Biochemist: Which surface of the target does the binder cover? The target is a Cro/C1-type HTH DNA-binding domain protein: MAKKELITGNDLSLMMERLGIGINGLAWYWGIDRNTIGNYKRLGKKPLPKQKQFKILIRDLESNVEQVKAEFEETKQQ

The starting antibody Fv is: VH: EVKLLESGPGLVQPSQTLSLTCTVSGFHLLVKAVSWVRQPPGKGLEWIAAIAFDGTKYYNSALKSRLSINRDTSKSQVFLKMNSLQTEDTAIYFCTRIRGRGGIDYWGPGTMVTVSS VL: DIQMTQSPPSLSASLGDKVTITCQASQDIGRYLAWYQQKPGKAPRQLIRYASSLVLGTPSRFSGSGSGRDFSFSISNVASEDIASYYCLQFNSLLTFGAGTKLEIK

Structure prediction before any mutation:
């Protein structure tokens, strides 16, 4: 299996689509401004900054996405 | 299993610098923020400082001039230094985990720091 | 910085009573408020997050409500194991605890 050494903006967009997590939920969970996430996605084929950090963040999100989505909905309840 | 464990000097003299270490397991420092909270004997909880997953540092404004928070992500350790200790800094110091925007979800058992001459 | 005013500083209740604790924020914090229980000699534990969401394992007699600046925490049917100090925490901007409420049983 070929190793992908760098995570790109397109990889971020595809991961979000696959997991069903929107930009607001991701921004909330990671504690990053939503415009910053938008800028990362617009990198397209270019790599994300802080590769080690984002590899760990994405692995964590993939393992927890259903809890993350449920908790994000909790933040909206009255 | 999430664990946080504080270690520190126990007894310190006034004017000295407090150095505390929190060792964490069950999560990665690049994923979750860690903070310090203290509680003087018989008194309430006071948040002191935090270090976010991206290394951004946050301090209680009343204490900021005396505080420094750092981490070593490869050793799963977070460090707190507090300069110019006074007897009023006597407290149990807790290491805590912050979950995204969900507040503090895990606490260490705390370590007692007594500032006395 | 955001200040939290918690009332009352202490409560005395009989078993089975309903008690209510309030926290008021100095500015709008949305729903970014949690409630903690601390039994003597122990670290606090989270009971409620996002103003009203019970954390897994929190008995249903505990409840929270509010948004913006005004928040309430209630214990219905107070039991002896509820003897503790209770704290609100805002986590909208930095972290600020309320001063705490000590609950005693008559």
């Amino acid at each position: 299996m070929a190793k992908k050494e760098l995570i790109t903006g397109n990889d971020l967009s595809l991961m979000m689509e696959r997991l069903g997590i929107g930009i607001n939920g991701l921004a909330w969970y990671w504690g990053i401004d939503r415009n910053t996430i938008g800028n990362y996605k617009r990198l397209g084929k270019k790599p994300l900054p802080k590769q080690k950090q984002f590899k760990i963040l994405i692995r964590d999100l993939e393992s927890n996405v259903e809890q993350v989505k449920a908790e994000f909905e909790e933040t909206k309840q009255q | 299993e999430v664990k946080l464990l504080e270690s520190g000097p126990g007894l310190v003299q006034p004017s000295q610098t407090l150095s505390l270490t929190c060792t964490v397991s069950g999560f990665h420092l690049l994923v979750k923020a860690v903070s310090w909270v203290r509680q003087p004997p018989g008194k309430g909880l006071e948040w002191i400082a935090a270090i976010a997953f991206d290394g951004t540092k946050y301090y209680n404004s009343a204490l900021k001039s005396r505080l420094s928070i750092n981490r070593d992500t490869s050793k799963s350790q977070v460090f707190l230094k507090m300069n110019s200790l006074q007897t009023e800094d006597t407290a149990i110091y807790f290491c805590t985990r912050i979950r995204g925007r969900g507040g503090i979800d895990y606490w260490g058992p705390g370590t007692m720091v007594t500032v006395s001459s | 910085d955001i200040q939290m005013t918690q009332s009352p500083p202490s409560l005395s209740a009989s078993l089975g009573d309903k008690v209510t604790i309030t926290c008021q924020a100095s500015q709008d914090i949305g729903r970014y408020l949690a409630w903690y229980q601390q039994k003597p000699g122990k670290a606090p534990r989270q009971l409620i997050r996002y103003a009203s969401s019970l954390v897994l394992g929190t008995p249903s007699r505990f409840s929270g409500s509010g948004s913006g600046r005004d928040f309430s925490f209630s214990i219905s049917n107070v039991a002896s194991e509820d003897i503790a100090s209770y704290y609100c925490l805002q986590f909208n901007s930095l972290l600020t605890f309320g001063a705490g409420t000590k609950l005693e049983i008559k």

Structural biologist: It covers an aromatic helix end around Trp28 to Trp30, a helical face from Gln53 to Asp60, and the tail from Glu71 onward. Antibody residues are marked HC or LC for heavy or light chain and numbered sequentially; unmarked residues are the target's. Every structure and outcome here is computed, not measured. Each variant builds on the reference, the best design so far, and is compared with it.

Biochemist: What happens with LC Arg31 to Gln, in CDR-L1?

Structural biologist: It is expected to be a weaker binder. The arginine hydrogen-bonds to the Gln77 backbone and rests against Gln77 and Gln78. Glutamine is shorter and uncharged, so it may hold the tail poorly, though the variant cannot be placed reliably.

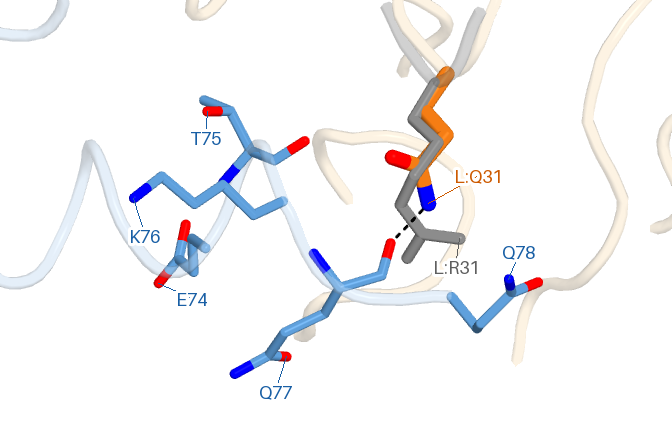
LC Arg31 to Gln beside target Gln77 and Gln78, with the old side chain gray, the new one orange and target residues blue. In every panel, a dashed line is a polar contact in that particular model; the text counts only contacts that most of the models share.

Biochemist: And LC Arg31 to Glu with LC Tyr50 to Gln?

Structural biologist: Again we expect a weaker binder, with an uncertain pose. LC Tyr50, in CDR-L2, hydrogen-bonds to Glu71 and lies against Glu71, Glu74 and Thr75. Losing its ring could hurt, as could adding negative charge near an acidic helix.

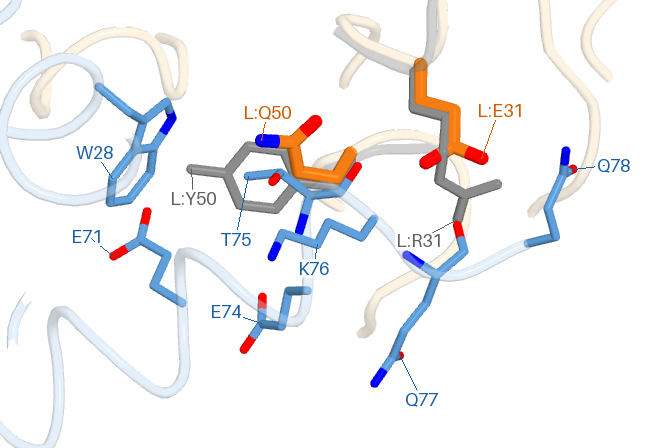
LC Arg31 to Glu and LC Tyr50 to Gln, laid onto the reference pose, near target Glu71, Glu74 and Gln77.

Biochemist: How about HC Arg101 to Ser with LC Arg31 to Tyr?

Structural biologist: That pair is expected to make a weaker binder. HC Arg101, in CDR-H3, lies against Trp28, which serine may be too short to cover. LC Arg31's hold on the tail is also at stake, and no dependable pose emerges to separate the two.

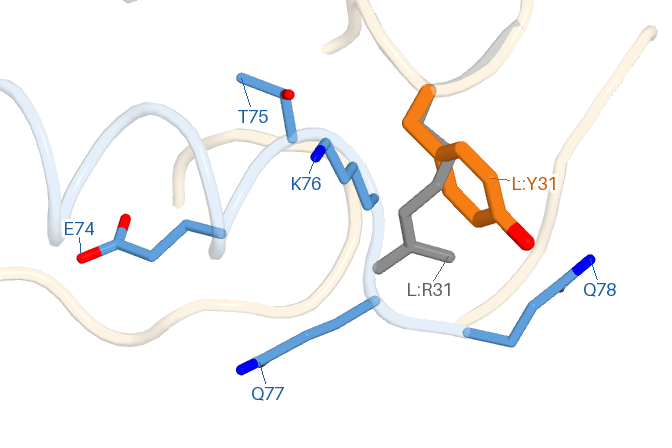
LC Arg31 to Tyr, laid onto the reference pose, near target Gln77 and Gln78.

Biochemist: What about HC Leu30 to Glu with LC Arg31 to Lys?

Structural biologist: A weaker binder is predicted. HC Leu30, in CDR-H1, touches Gln53, and glutamate puts a charge in place of that nonpolar contact. Lysine keeps the light-chain charge, but the new contacts are unresolved.

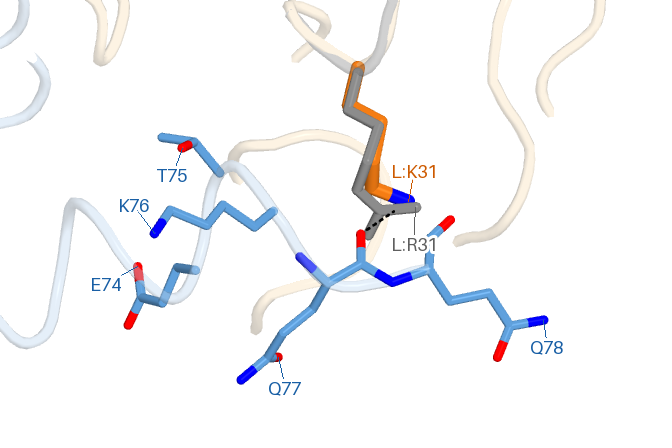
LC Arg31 to Lys beside target Gln77 and Gln78.

Biochemist: Suppose LC Arg31 to Lys comes with HC Lys57 to Thr?

Structural biologist: It is expected to bind about as well as the reference, which stays. HC position 57 makes no lasting target contact with either residue. The new LC lysine touches Gln78 and bonds to its backbone instead of Gln77's. Lysine thus seems tolerable, casting suspicion on the previous variant's glutamate.

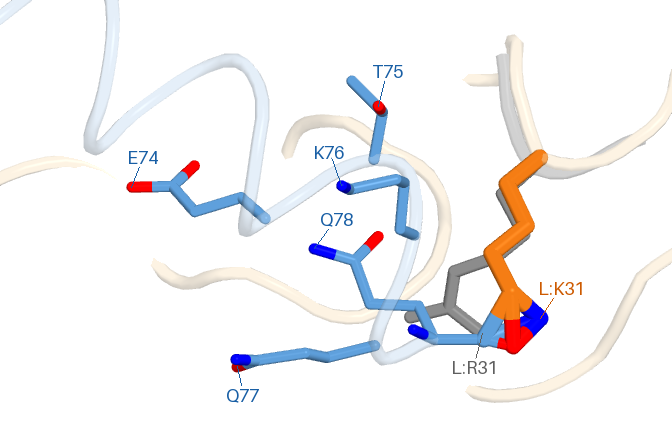
LC Arg31 to Lys with target residues Glu74 to Gln78.

Biochemist: What do HC Leu30 to Glu and HC Lys32 to Phe do together?

Structural biologist: They are expected to give a weaker binder, whose placement is unclear. Besides replacing the leucine against Gln53, they remove HC Lys32's hydrogen bond to Tyr29, which a phenylalanine side chain cannot make. Either could matter.

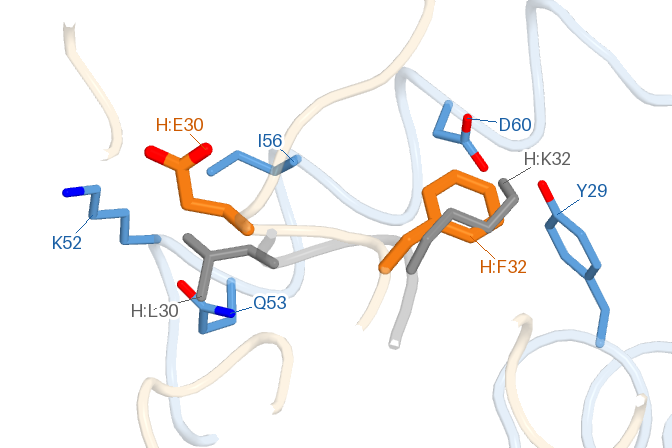
HC Leu30 to Glu and HC Lys32 to Phe near target Tyr29 and Gln53.

Biochemist: And HC Arg101 to Phe alone?

Structural biologist: This too is a weaker binder in the prediction. Arginine can lay its positive charge over Trp28's ring, and a rigid, neutral phenylalanine may not reproduce that. Without a trustworthy pose, this remains an inference.

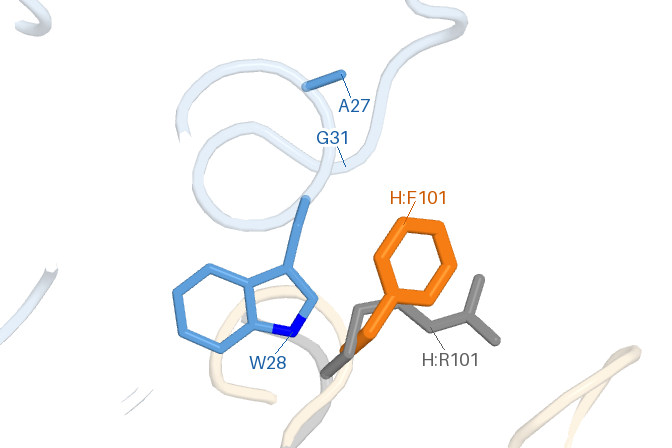
HC Arg101 to Phe beside target Trp28.

Biochemist: How does HC Leu30 to Pro fare with HC Gly102 to His?

Structural biologist: We expect a weaker binder, and its pose is unsettled. Proline replaces the contact with Gln53 and constrains the backbone, while histidine adds bulk where glycine only grazes Glu71. Either might distort its loop.

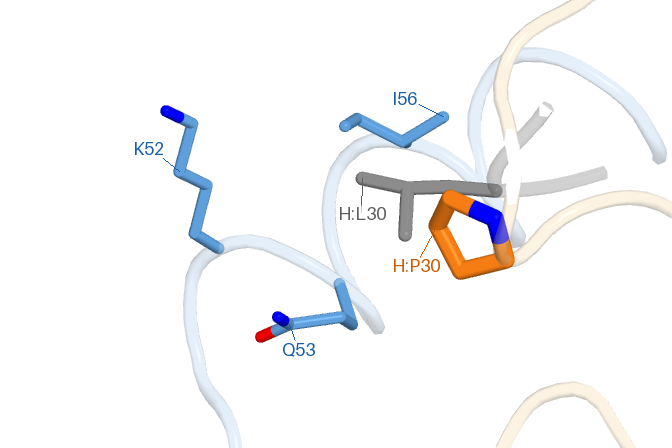
HC Leu30 to Pro near target Lys52, Gln53 and Ile56.

Biochemist: What about HC Leu30 to Phe with HC Phe53 to Ile?

Structural biologist: This is expected to be a stronger binder, and it becomes the reference. HC Phe30 spreads across Lys52, Gln53 and Ile56 and adds a backbone hydrogen bond to Gln53, where leucine only touched Gln53. In CDR-H2, HC Ile53 gives up side-chain packing with Ile32 and Gln53 but keeps Trp30, Leu57 and the backbone bond to Gln53. Broader coverage of the helix may explain the gain, though the swaps come together.

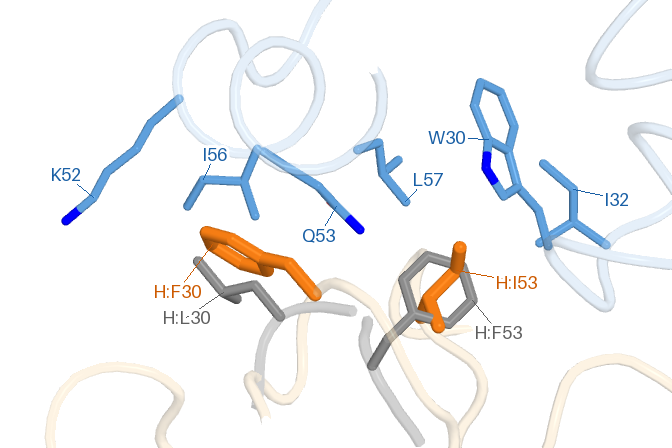
HC Leu30 to Phe and HC Phe53 to Ile against target Trp30, Lys52, Gln53, Ile56 and Leu57.

Biochemist: And HC Ala52 to Tyr, in CDR-H2?

Structural biologist: A stronger binder is expected, so the tyrosine carries forward. Both residues merely brush Gly31, and the contacts don't explain the improvement.

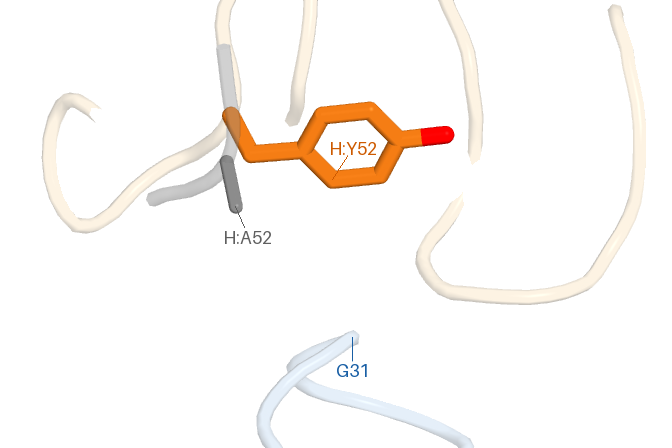
HC Ala52 to Tyr near target Gly31.

Biochemist: What comes of HC Gly100 to Leu with LC Asn92 to Asp?

Structural biologist: The prediction is a much weaker binder. Glycine skims Trp28, Tyr29 and Gly31; leucine adds Trp30 but touches all of them only lightly. LC position 92 has no stable target contact either way. Meanwhile HC Ile53 loses Trp30 and Leu57, and HC Asp54 loses a backbone bond to Lys50, suggesting that CDR-H2 is displaced.

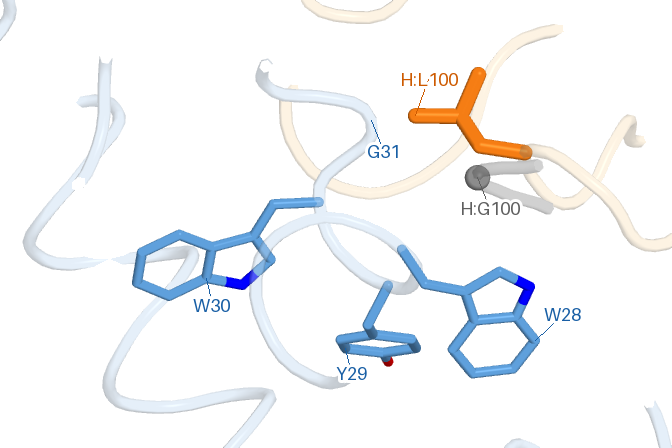
HC Gly100 to Leu beside target Trp28 to Gly31.

Biochemist: How about HC Phe30 to Leu with LC Arg49 to Asn?

Structural biologist: That variant is expected to be a weaker binder. Leucine keeps Gln53 but lets go of Lys52 and Ile56. The framework residue LC Arg49 forms salt bridges with Glu71 and Glu74, whereas asparagine hardly reaches Glu71. A new contact between LC Tyr32 and Thr75 apparently cannot compensate.

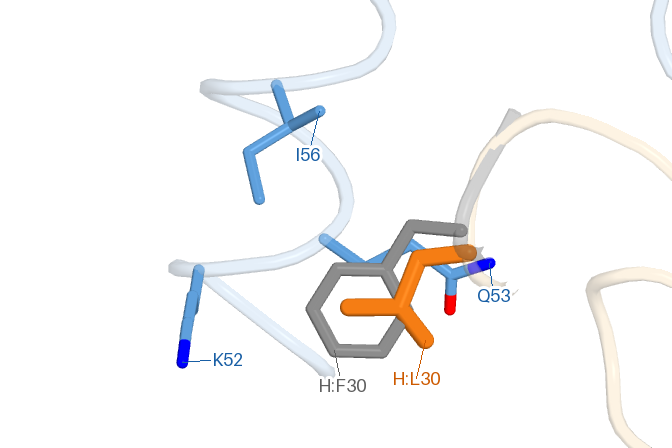
HC Phe30 to Leu near target Lys52, Gln53 and Ile56.

Biochemist: And HC Gly100 to Leu with HC Ala33 to Gly?

Structural biologist: This is expected to be a much stronger binder, and both swaps enter the reference. HC Leu100 now settles against Gly31. HC Arg99 trades packing on Glu71 for packing on Trp28 and a bond to its backbone. HC Lys32 rests against Tyr29 instead of hydrogen-bonding to it, and HC Asp54's bond to Lys50 goes.

HC position 33 makes no persistent target contact, but removing its methyl may make room for the leucine. That would fit leucine's earlier poor showing, although the LC aspartate could also be responsible there.

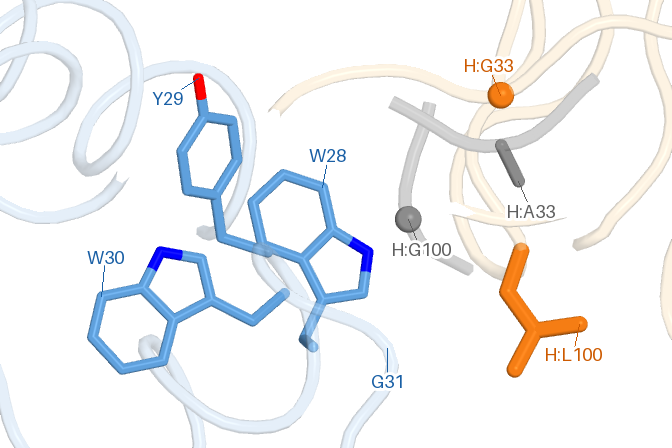
HC Gly100 to Leu and HC Ala33 to Gly near target Trp28 to Gly31.

Biochemist: What about HC Arg101 to Lys with LC Arg49 to Gly?

Structural biologist: Here we expect a weaker binder. Lysine preserves both the packing and the backbone bond with Trp28, but glycine abandons the salt bridges to Glu71 and Glu74, the likelier cost. HC Lys32 also leaves Tyr29, while LC Arg31 gains a bond to the Glu74 backbone and LC Tyr32 meets Thr75.

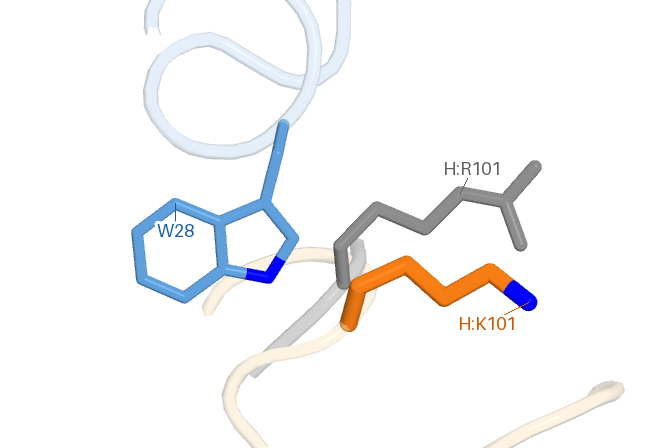
HC Arg101 to Lys beside target Trp28.

Biochemist: And LC Tyr50 to Phe with LC Ser53 to Leu?

Structural biologist: A far weaker binder is predicted. Lacking the hydroxyl, phenylalanine loses the Glu71 hydrogen bond and sits against Trp28 and Thr75 instead of the glutamates. Leucine touches Glu74 as serine does, but offers it no polar partner. HC Lys32 and HC Arg99 lose contacts with Tyr29, and LC Arg31 its bond to Gln77, so the disturbance seems to spread.

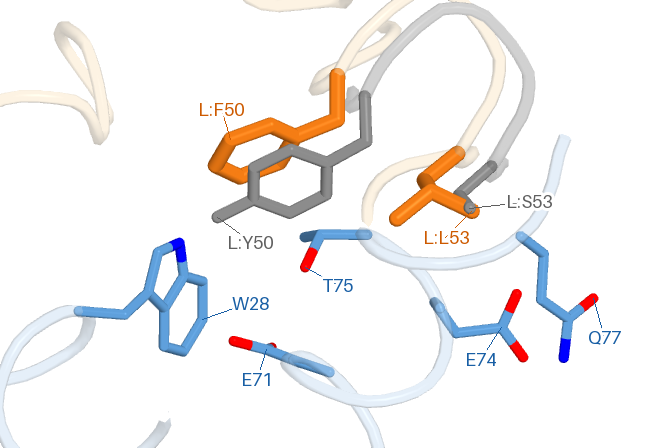
LC Tyr50 to Phe and LC Ser53 to Leu near target Trp28, Glu71, Glu74 and Thr75.

Biochemist: What happens with HC Ile53 to Val and LC Tyr50 to Asn?

Structural biologist: It is expected to be a much weaker binder. Valine keeps the backbone bond to Gln53 but seems too short for Trp30 and Leu57. Asparagine bonds to Glu74 while giving up Glu71 and Thr75. LC Arg49's bridge to Glu71 and HC Phe30's bond to Gln53 also disappear, and the few new contacts nearby evidently fall short.

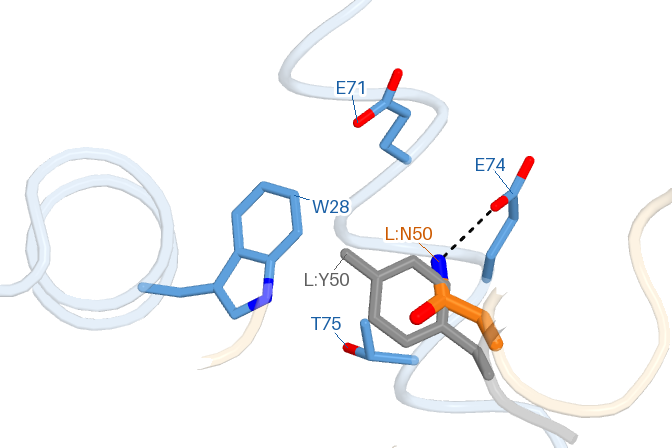
LC Tyr50 to Asn near target Trp28, Glu71, Glu74 and Thr75.

Biochemist: Which design comes out best overall?

Structural biologist: The one with HC Leu30 to Phe, Ala33 to Gly, Ala52 to Tyr, Phe53 to Ile and Gly100 to Leu, all on the heavy chain. Its modelled interface is confident, and it is expected to be a much stronger binder than the start: VH: EVKLLESGPGLVQPSQTLSLTCTVSGFHLFVKGVSWVRQPPGKGLEWIAAIYIDGTKYYNSALKSRLSINRDTSKSQVFLKMNSLQTEDTAIYFCTRIRLRGGIDYWGPGTMVTVSS VL: DIQMTQSPPSLSASLGDKVTITCQASQDIGRYLAWYQQKPGKAPRQLIRYASSLVLGTPSRFSGSGSGRDFSFSISNVASEDIASYYCLQFNSLLTFGAGTKLEIK

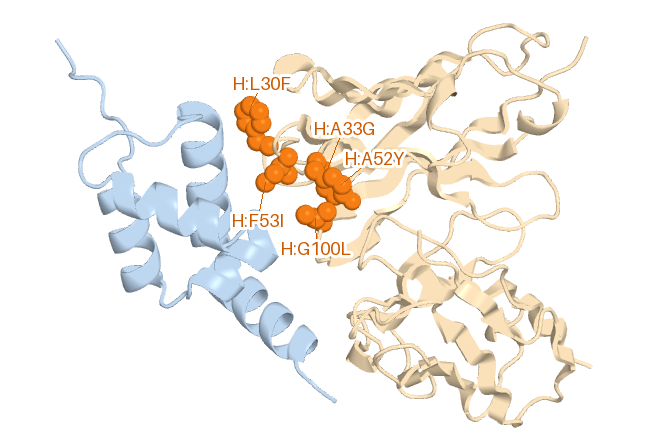
The final complex, with the target pale blue, the binder pale orange and the changed side chains as orange spheres.

Biochemist: So what does this target want from a binder?

Structural biologist: The predictions favor nonpolar coverage of the middle helix: a ring at HC 30 across Lys52, Gln53 and Ile56, HC Val31 alongside, and a side chain at HC 53 long enough to reach Trp30 and Leu57. Around Trp28 to Gly31, they favor long basic residues at HC 32, 99 and 101, with HC Leu100 accompanied by HC Gly33. HC Tyr52 helps for reasons unclear.

The acidic helix suits the positive charge of LC Arg49 and both the ring and hydroxyl of LC Tyr50, while the tail accepts arginine or apparently lysine at LC 31. The predictions argue against neutral replacements at LC 31, LC 49 and HC 101, glutamate or proline at HC 30, and replacing LC Tyr50, although most of that evidence comes from paired swaps.